A methionine, with its flexible, nonpolar side chain, stood on one of the β-strands that formed the binding site on a BIG2 domain-containing protein from Gemmatimonadota. The binder was a helical miniprotein of 64 residues. All structures and outcomes described here were computed, not measured.

Target sequence: MTYTFKLARRLASNHRLASLVLLAALGACGGSSPTGSDSTPPPVTATSGWLTVQLATPNSDDGAVQFAVSGPGVDSIRTVSPYSGHAMVAVSGSGHLVVTGSIASGVVARVWVRDVSKASQVTASVRAAAVRNTYGLQDVSAYRALVVR

Starting binder sequence: DKAENKIKLIEYAKKLIEKKMGKKNAGKAYFTFLEQFFEIADKDLTEKELKEEVEKLVKEAIKQ

Predicted structure:
């Protein structure tokens, strides 16, 4: 059985050119005053971009912290200097990140999303934390993670 | 659903490690498990195969 859907569509690009793109250029040139009545605003498209993940921890000795991030359009997650990180984004909209280093409260990661206007729907939580040198698991009930535009 | 299954398997693994080792000793094993799990989580495995790999990775992480 061969692939039936690898053909996902990549050739639709040839289809949109029936109408002349030059029409938009000519409209700017035709009259001195715009008539307004036929003007349409350009379509609004989603703007992708980075959101930040901020950690609040009550502890000064965190060496590893696991985060869960979820929300519309979550595409990738990466840590920030000086930390090291490993991430899994299983499906658009969710992922996990492990951050290692001398971790303190503050910005710990960035999340690339397909539409920054939906940032308020993107959430993060702390799933586990371990002490830097002993690797004992910490109680994370007082930890907070916040996603900020 | 695949994402939910992976999340459930992560929590399952954490509980197994904590049960075997106690929370004081579980952290190195758990974070080792996570790194290894992240490497296989995108592979084309069935739910049963992924659970079997998780149990294998837990056993390996505990041996450290």

The methionine was the target's Met88. The binder's second helix initially ran from the target's Tyr135 loop, across Gln66 and Val98, to His86 and Met88. Each variant was built on and compared with the working design, the best so far.

## Variant 1: A3Y

The binder was changed by A3Y, and the predicted result was stronger binding. In helix 1, Ala3 had only grazed the target's Ala90 and Ser94. Tyrosine lay against these and the target's Met88 and Gly95, and formed hydrogen bonds with His96 and the Gly95 backbone. A broad ring with a polar tip probably suited this mixed surface. The edit was kept.

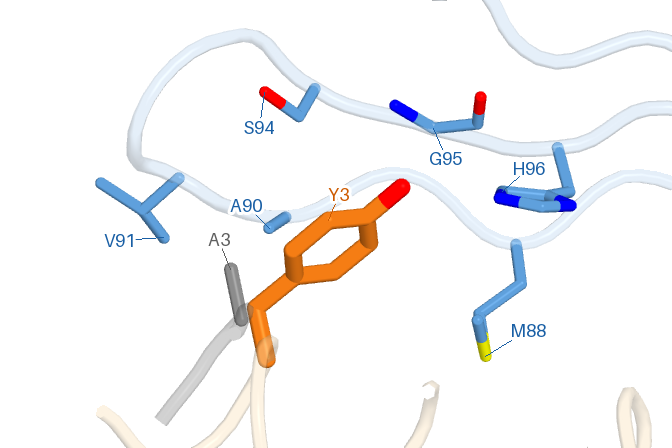
A3Y beside target Met88, Ala90, Ser94, Gly95 and His96, with the old side chain gray, the new one orange and target residues blue. Each close-up shows one of several predicted models, with close polar atoms joined by dashes; the text counts only contacts that most of the models share.

## Variant 2: Y3H, F31I, E35K

With Y3H, F31I and E35K, the predicted binding outlook was strongly negative. His3 hydrogen-bonded to the target's Ser94 but lost Met88, Gly95 and His96. In helix 2, Ile31 kept the target's Ala64 and Val98 and reached Tyr135, but gave up Val65, Gln66 and Ala128 through Ala130. Lys35, like the glutamate, touched the target's His86. Shrinking both aromatic residues plausibly did the damage, although no edit was isolated. All were discarded.

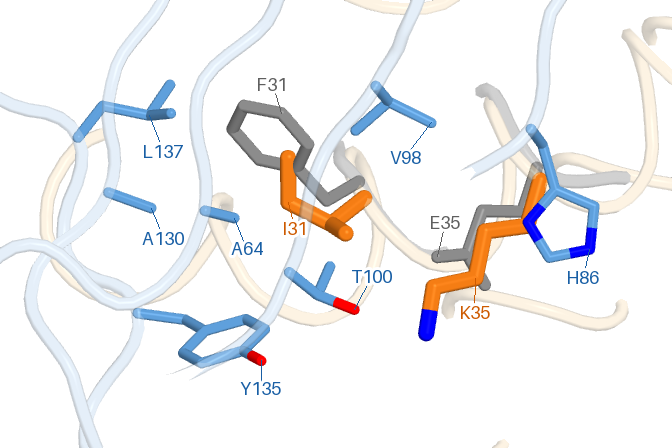
F31I and E35K with target Ala64, His86, Val98, Ala130 and Tyr135.

## Variant 3: A26S, F38L, E39I

Together, A26S, F38L and E39I increased predicted affinity. Ser26 in helix 2 loosened contact with the target's Leu137. Leu38 kept the target's His86, Met88, Leu97 and Val98 while releasing Ala87 and His96, and Ile39 settled against His86, which glutamate had only brushed. A more nonpolar neighbor for that ring may have helped, but the credit could not be divided. All three edits were carried forward.

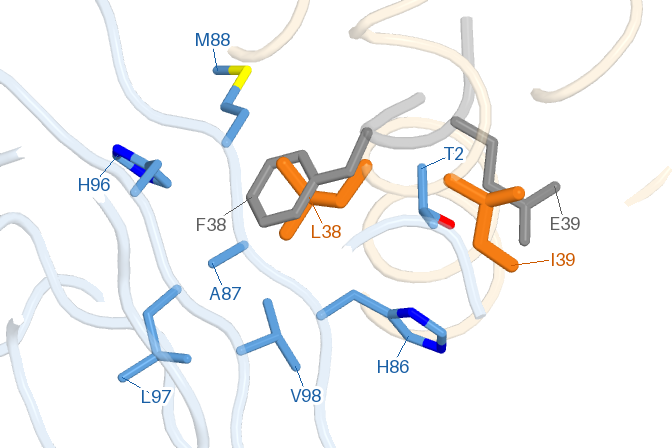
F38L and E39I with target His86, Met88, Leu97 and Val98.

## Variant 4: K23F, Y30M, L38Y

The edits K23F, Y30M and L38Y brought a large predicted impairment. Phe23, in a binder loop, and Met30, in helix 2, both met the target's Leu137, but position 30 lost its contact and hydrogen bond with Gln66. Tyr38 formed hydrogen bonds with the target's Gln66 and His96. Losing Tyr30 or burying a new hydroxyl may have outweighed the added contacts. None of the edits was kept.

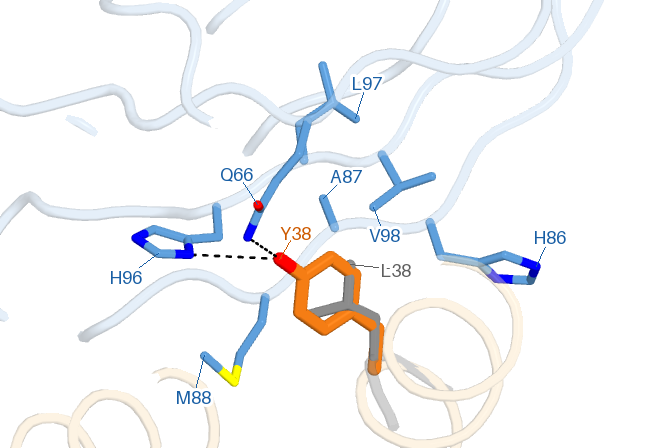
L38Y with target Gln66, His86, Met88, His96 and Val98.

## Variant 5: Y3D

For Y3D, the predicted outlook was sharply negative. Aspartate retained only the target's Ala90, losing Met88, Ser94 and the backbone hydrogen bond to Gly95. A short, charged side chain apparently could not cover the surface that the ring had spanned. Tyr3 stayed.

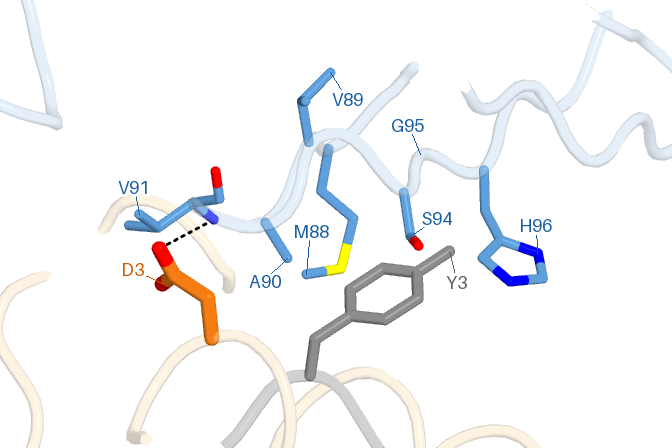
Y3D with target Met88, Ala90, Ser94 and Gly95.

## Variant 6: F31M

Within the binder, F31M greatly decreased predicted affinity. Phe31 had covered the target's Ala64, Val65, Gln66, Val98, Ala128 through Ala130, and Tyr135. Methionine reached only Ala64, Ala128 and Ala130. Since both side chains are nonpolar, shape was the likely explanation: a flat ring can cover an alanine-rich patch more fully than a slender chain. Phe31 was retained.

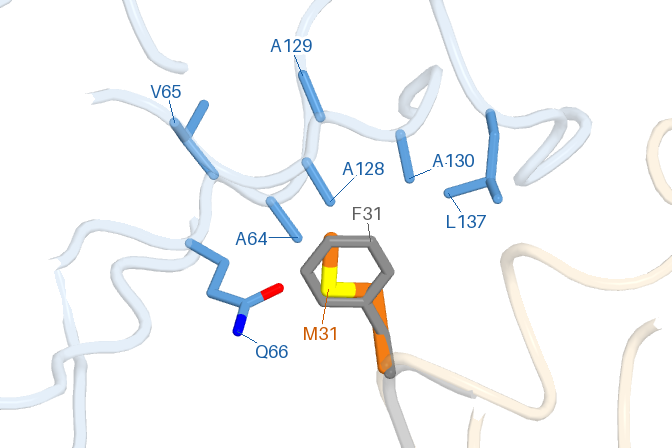
F31M with target Ala64, Val65, Gln66 and Ala128 through Ala130.

## Variant 7: E35Y

The binder received E35Y, with no net effect expected on binding. Glu35 had only skimmed the target's His86, Val98 and Thr100, whereas tyrosine rested against these and Gly85. More contact thus did not guarantee a better prediction. The edit was set aside.

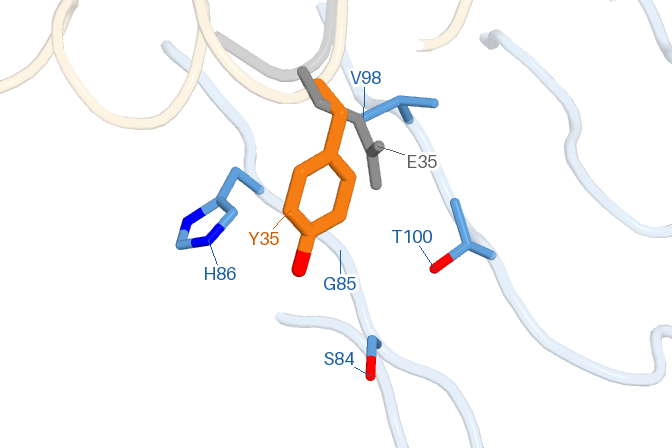
E35Y with target Gly85, His86, Val98 and Thr100.

## Variant 8: I39V

The modelled outlook for I39V was neutral. Both branched, nonpolar side chains touched the target's His86, suggesting that isoleucine's extra carbon contributed little. The working design kept Ile39.

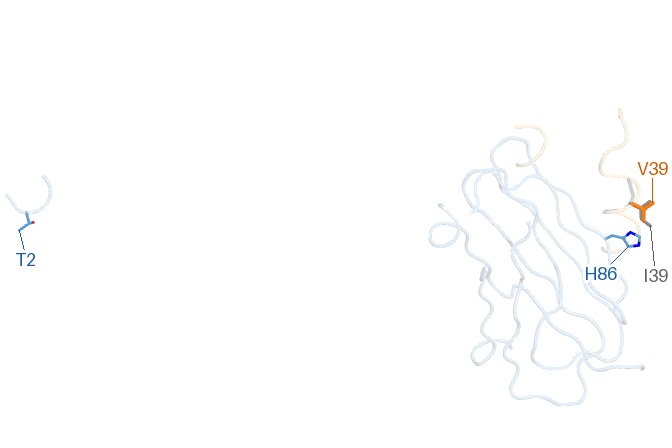
I39V with target Thr2 and His86.

## Variant 9: D42N

The D42N change increased predicted affinity. In the loop after helix 2, aspartate and asparagine alike made only glancing contact with the target's Ala87 and Met88, so the contacts did not explain the gain. Removing a charge near a nonpolar surface may have helped. Asn42 joined the working design.

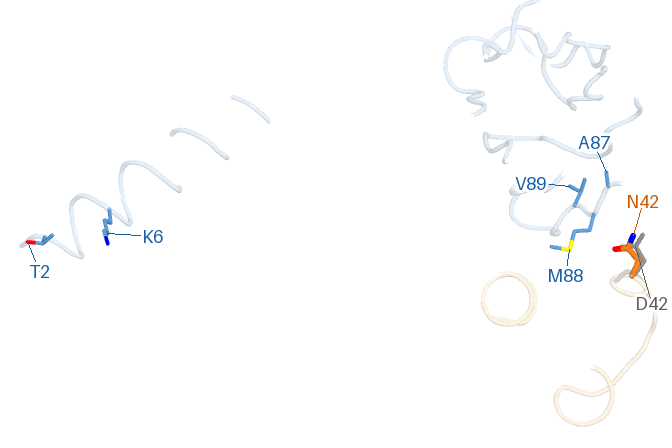
D42N with target Ala87, Met88 and Val89.

## Variant 10: E35T

The edit E35T left predicted binding essentially unchanged. Glutamate had rested on the target's His86, while the shorter threonine only brushed His86 and Val98. As with tyrosine, the result suggested a permissive position. Glu35 remained.

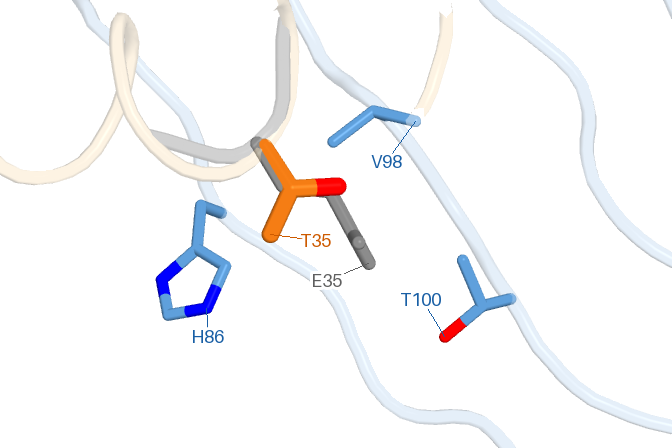
E35T with target His86, Val98 and Thr100.

## Variant 11: Y3D, E35Y, E55D

With Y3D, E35Y and E55D, the predicted outlook was negative. Asp3 kept the target's Ala90 and hydrogen-bonded to the Val91 backbone, but lost Met88, Ser94 and Gly95. Tyr35 spread over the target's Gly85, Val98 and Thr100 and hydrogen-bonded to His86. Position 55, in helix 3, made no lasting contact with either side chain. Earlier variants pointed to Y3D as the likeliest cause, and the set was dropped.

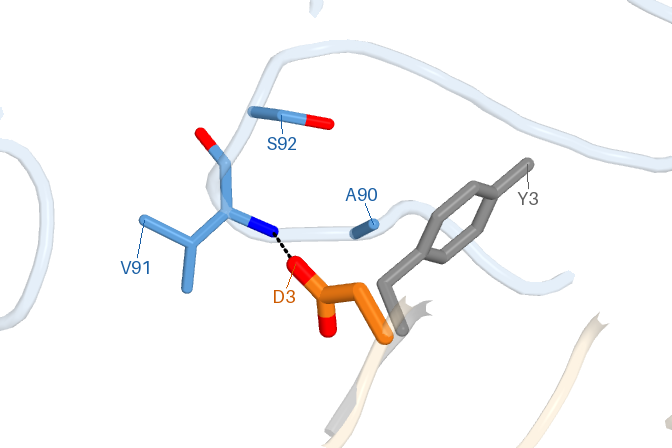
Y3D with target Ala90, Val91 and Ser92, the old binder superimposed on the new pose.

## Variant 12: Y3D

On its own, now in the Asn42 background, Y3D decreased predicted affinity, though less severely than in variant 5. Aspartate again held only the target's Ala90, and the binder's Phe37 lost contact with Met88. This edit alone could therefore account for the direction of the previous result. Tyr3 was preserved.

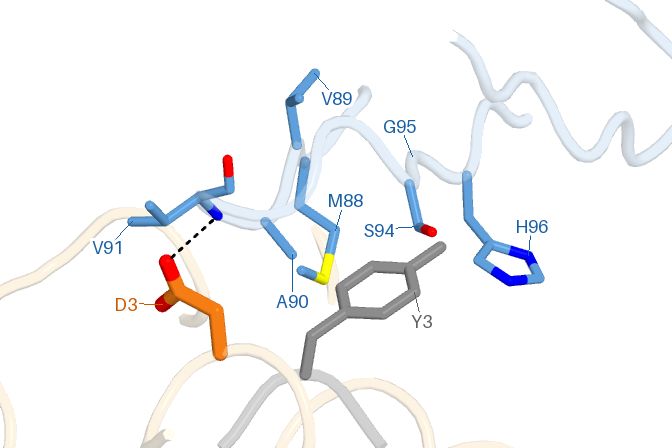
Y3D with target Met88, Ala90, Ser94 and Gly95.

## Variant 13: I10N

The binder was altered by I10N, and a large impairment was predicted. Ile10 in helix 1 had lightly touched the target's Gln66, Met88 and His96. Asparagine only grazed Gln66, and the binder's Tyr30 lost its packing against that residue. Such light contacts hardly explained the size of the loss; isoleucine may have supported the binder's own helix packing. The edit was rejected.

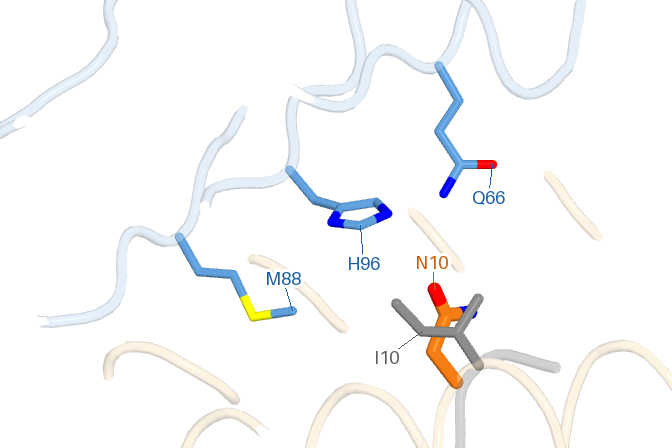
I10N with target Gln66, Met88 and His96.

## Variant 14: F31M, E35Y, L38Y, A41M

For F31M, E35Y, L38Y and A41M, the predicted outlook was strongly negative. These positions had formed a stripe along helix 2, reaching from the target's alanine-rich patch to Met88. The variant could not be placed reliably on the target, so its contacts were unknown. F31M had been costly alone, and larger side chains at 38 and 41 may have added crowding. The working design was unchanged.

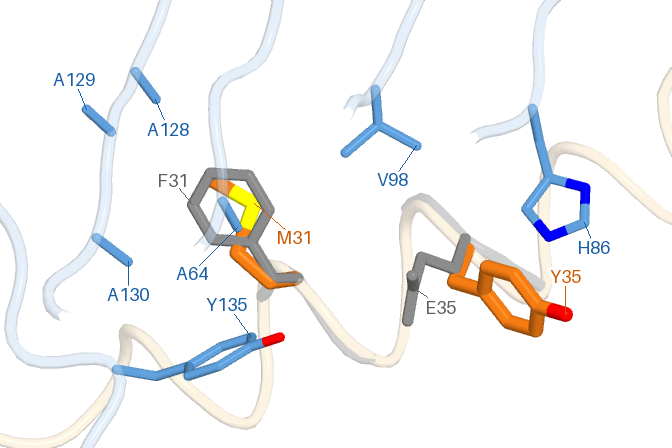
F31M and E35Y with target Ala64, His86, Val98 and Ala128 through Ala130, the variant superimposed on the earlier design's pose.

## Variant 15: L38I

The L38I change did not appreciably alter predicted affinity. Isoleucine kept the target's His86, Met88 and Val98 and exchanged Leu97 for Ala87. This patch seemed to accept either branching pattern in a nonpolar side chain of this size. Leu38 stayed.

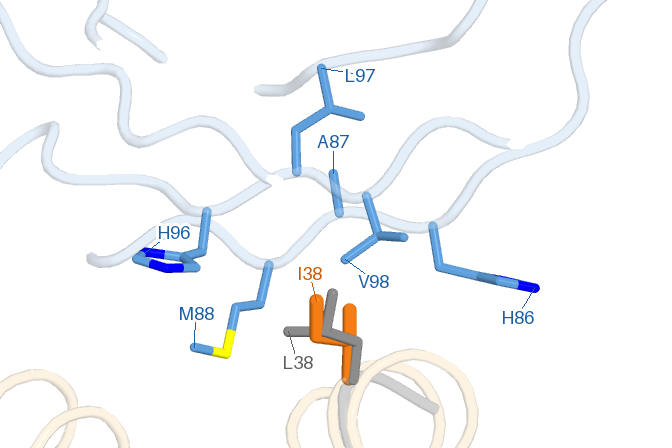
L38I with target His86, Ala87, Met88, Leu97 and Val98.

## Variant 16: N5Y, E35Y, T46S, E52K

The edits N5Y, E35Y, T46S and E52K enhanced predicted binding. Tyr35 kept contact with the target's His86, added a hydrogen bond to it and reached Thr100. Positions 5 (helix 1), 46 (a loop) and 52 (helix 3) had no stable target contact before or after, while the binder's Asp1 newly engaged the target's Ala90 and Val91. Because E35Y alone had been neutral earlier, the gain could not be assigned to it. All four edits were kept.

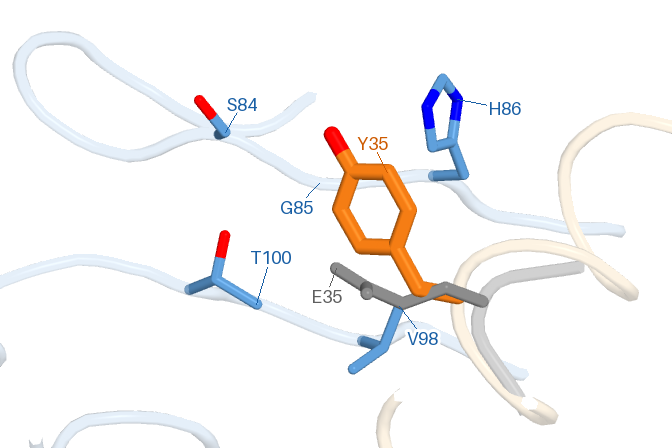
E35Y with target His86, Val98 and Thr100.

## The resulting design

Variant 16 was the best overall, with a confidently modelled interface and predicted binding far better than at the start. It carried A3Y, N5Y, A26S, E35Y, F38L, E39I, D42N, T46S and E52K.

Final binder sequence: DKYEYKIKLIEYAKKLIEKKMGKKNSGKAYFTFLYQFLIIANKDLSEKELKKEVEKLVKEAIKQ

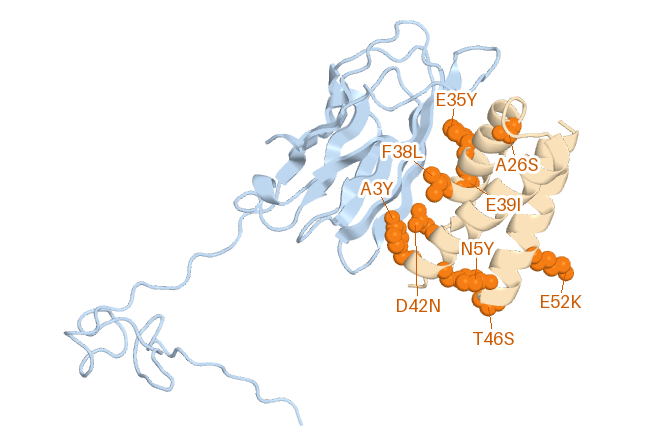
The final complex, with the target pale blue, the binder pale orange and side chains that differ from the start shown as orange spheres.

The predictions favored two aromatic anchors on the binder: Tyr3, covering the target's Met88 and Ala90 and hydrogen-bonding to the Gly95 backbone, and Phe31, covering the patch around Ala64, Val98 and Ala128 through Ala130. They also favored nonpolar isoleucine at binder position 10, and asparagine over aspartate at 42, which in the final model hydrogen-bonded to the target's Ala87 backbone.

Near the target's His86, the binder accepted leucine or isoleucine at 38, isoleucine or valine at 39, and glutamate, threonine or tyrosine at 35. Its Tyr30 supplied a hydrogen bond to the target's Gln66, but was never tested alone. The clearest changes to avoid were aspartate at binder position 3, asparagine at 10 and methionine at 31. Tyrosine at 38 was also suspect, although it appeared only alongside other edits.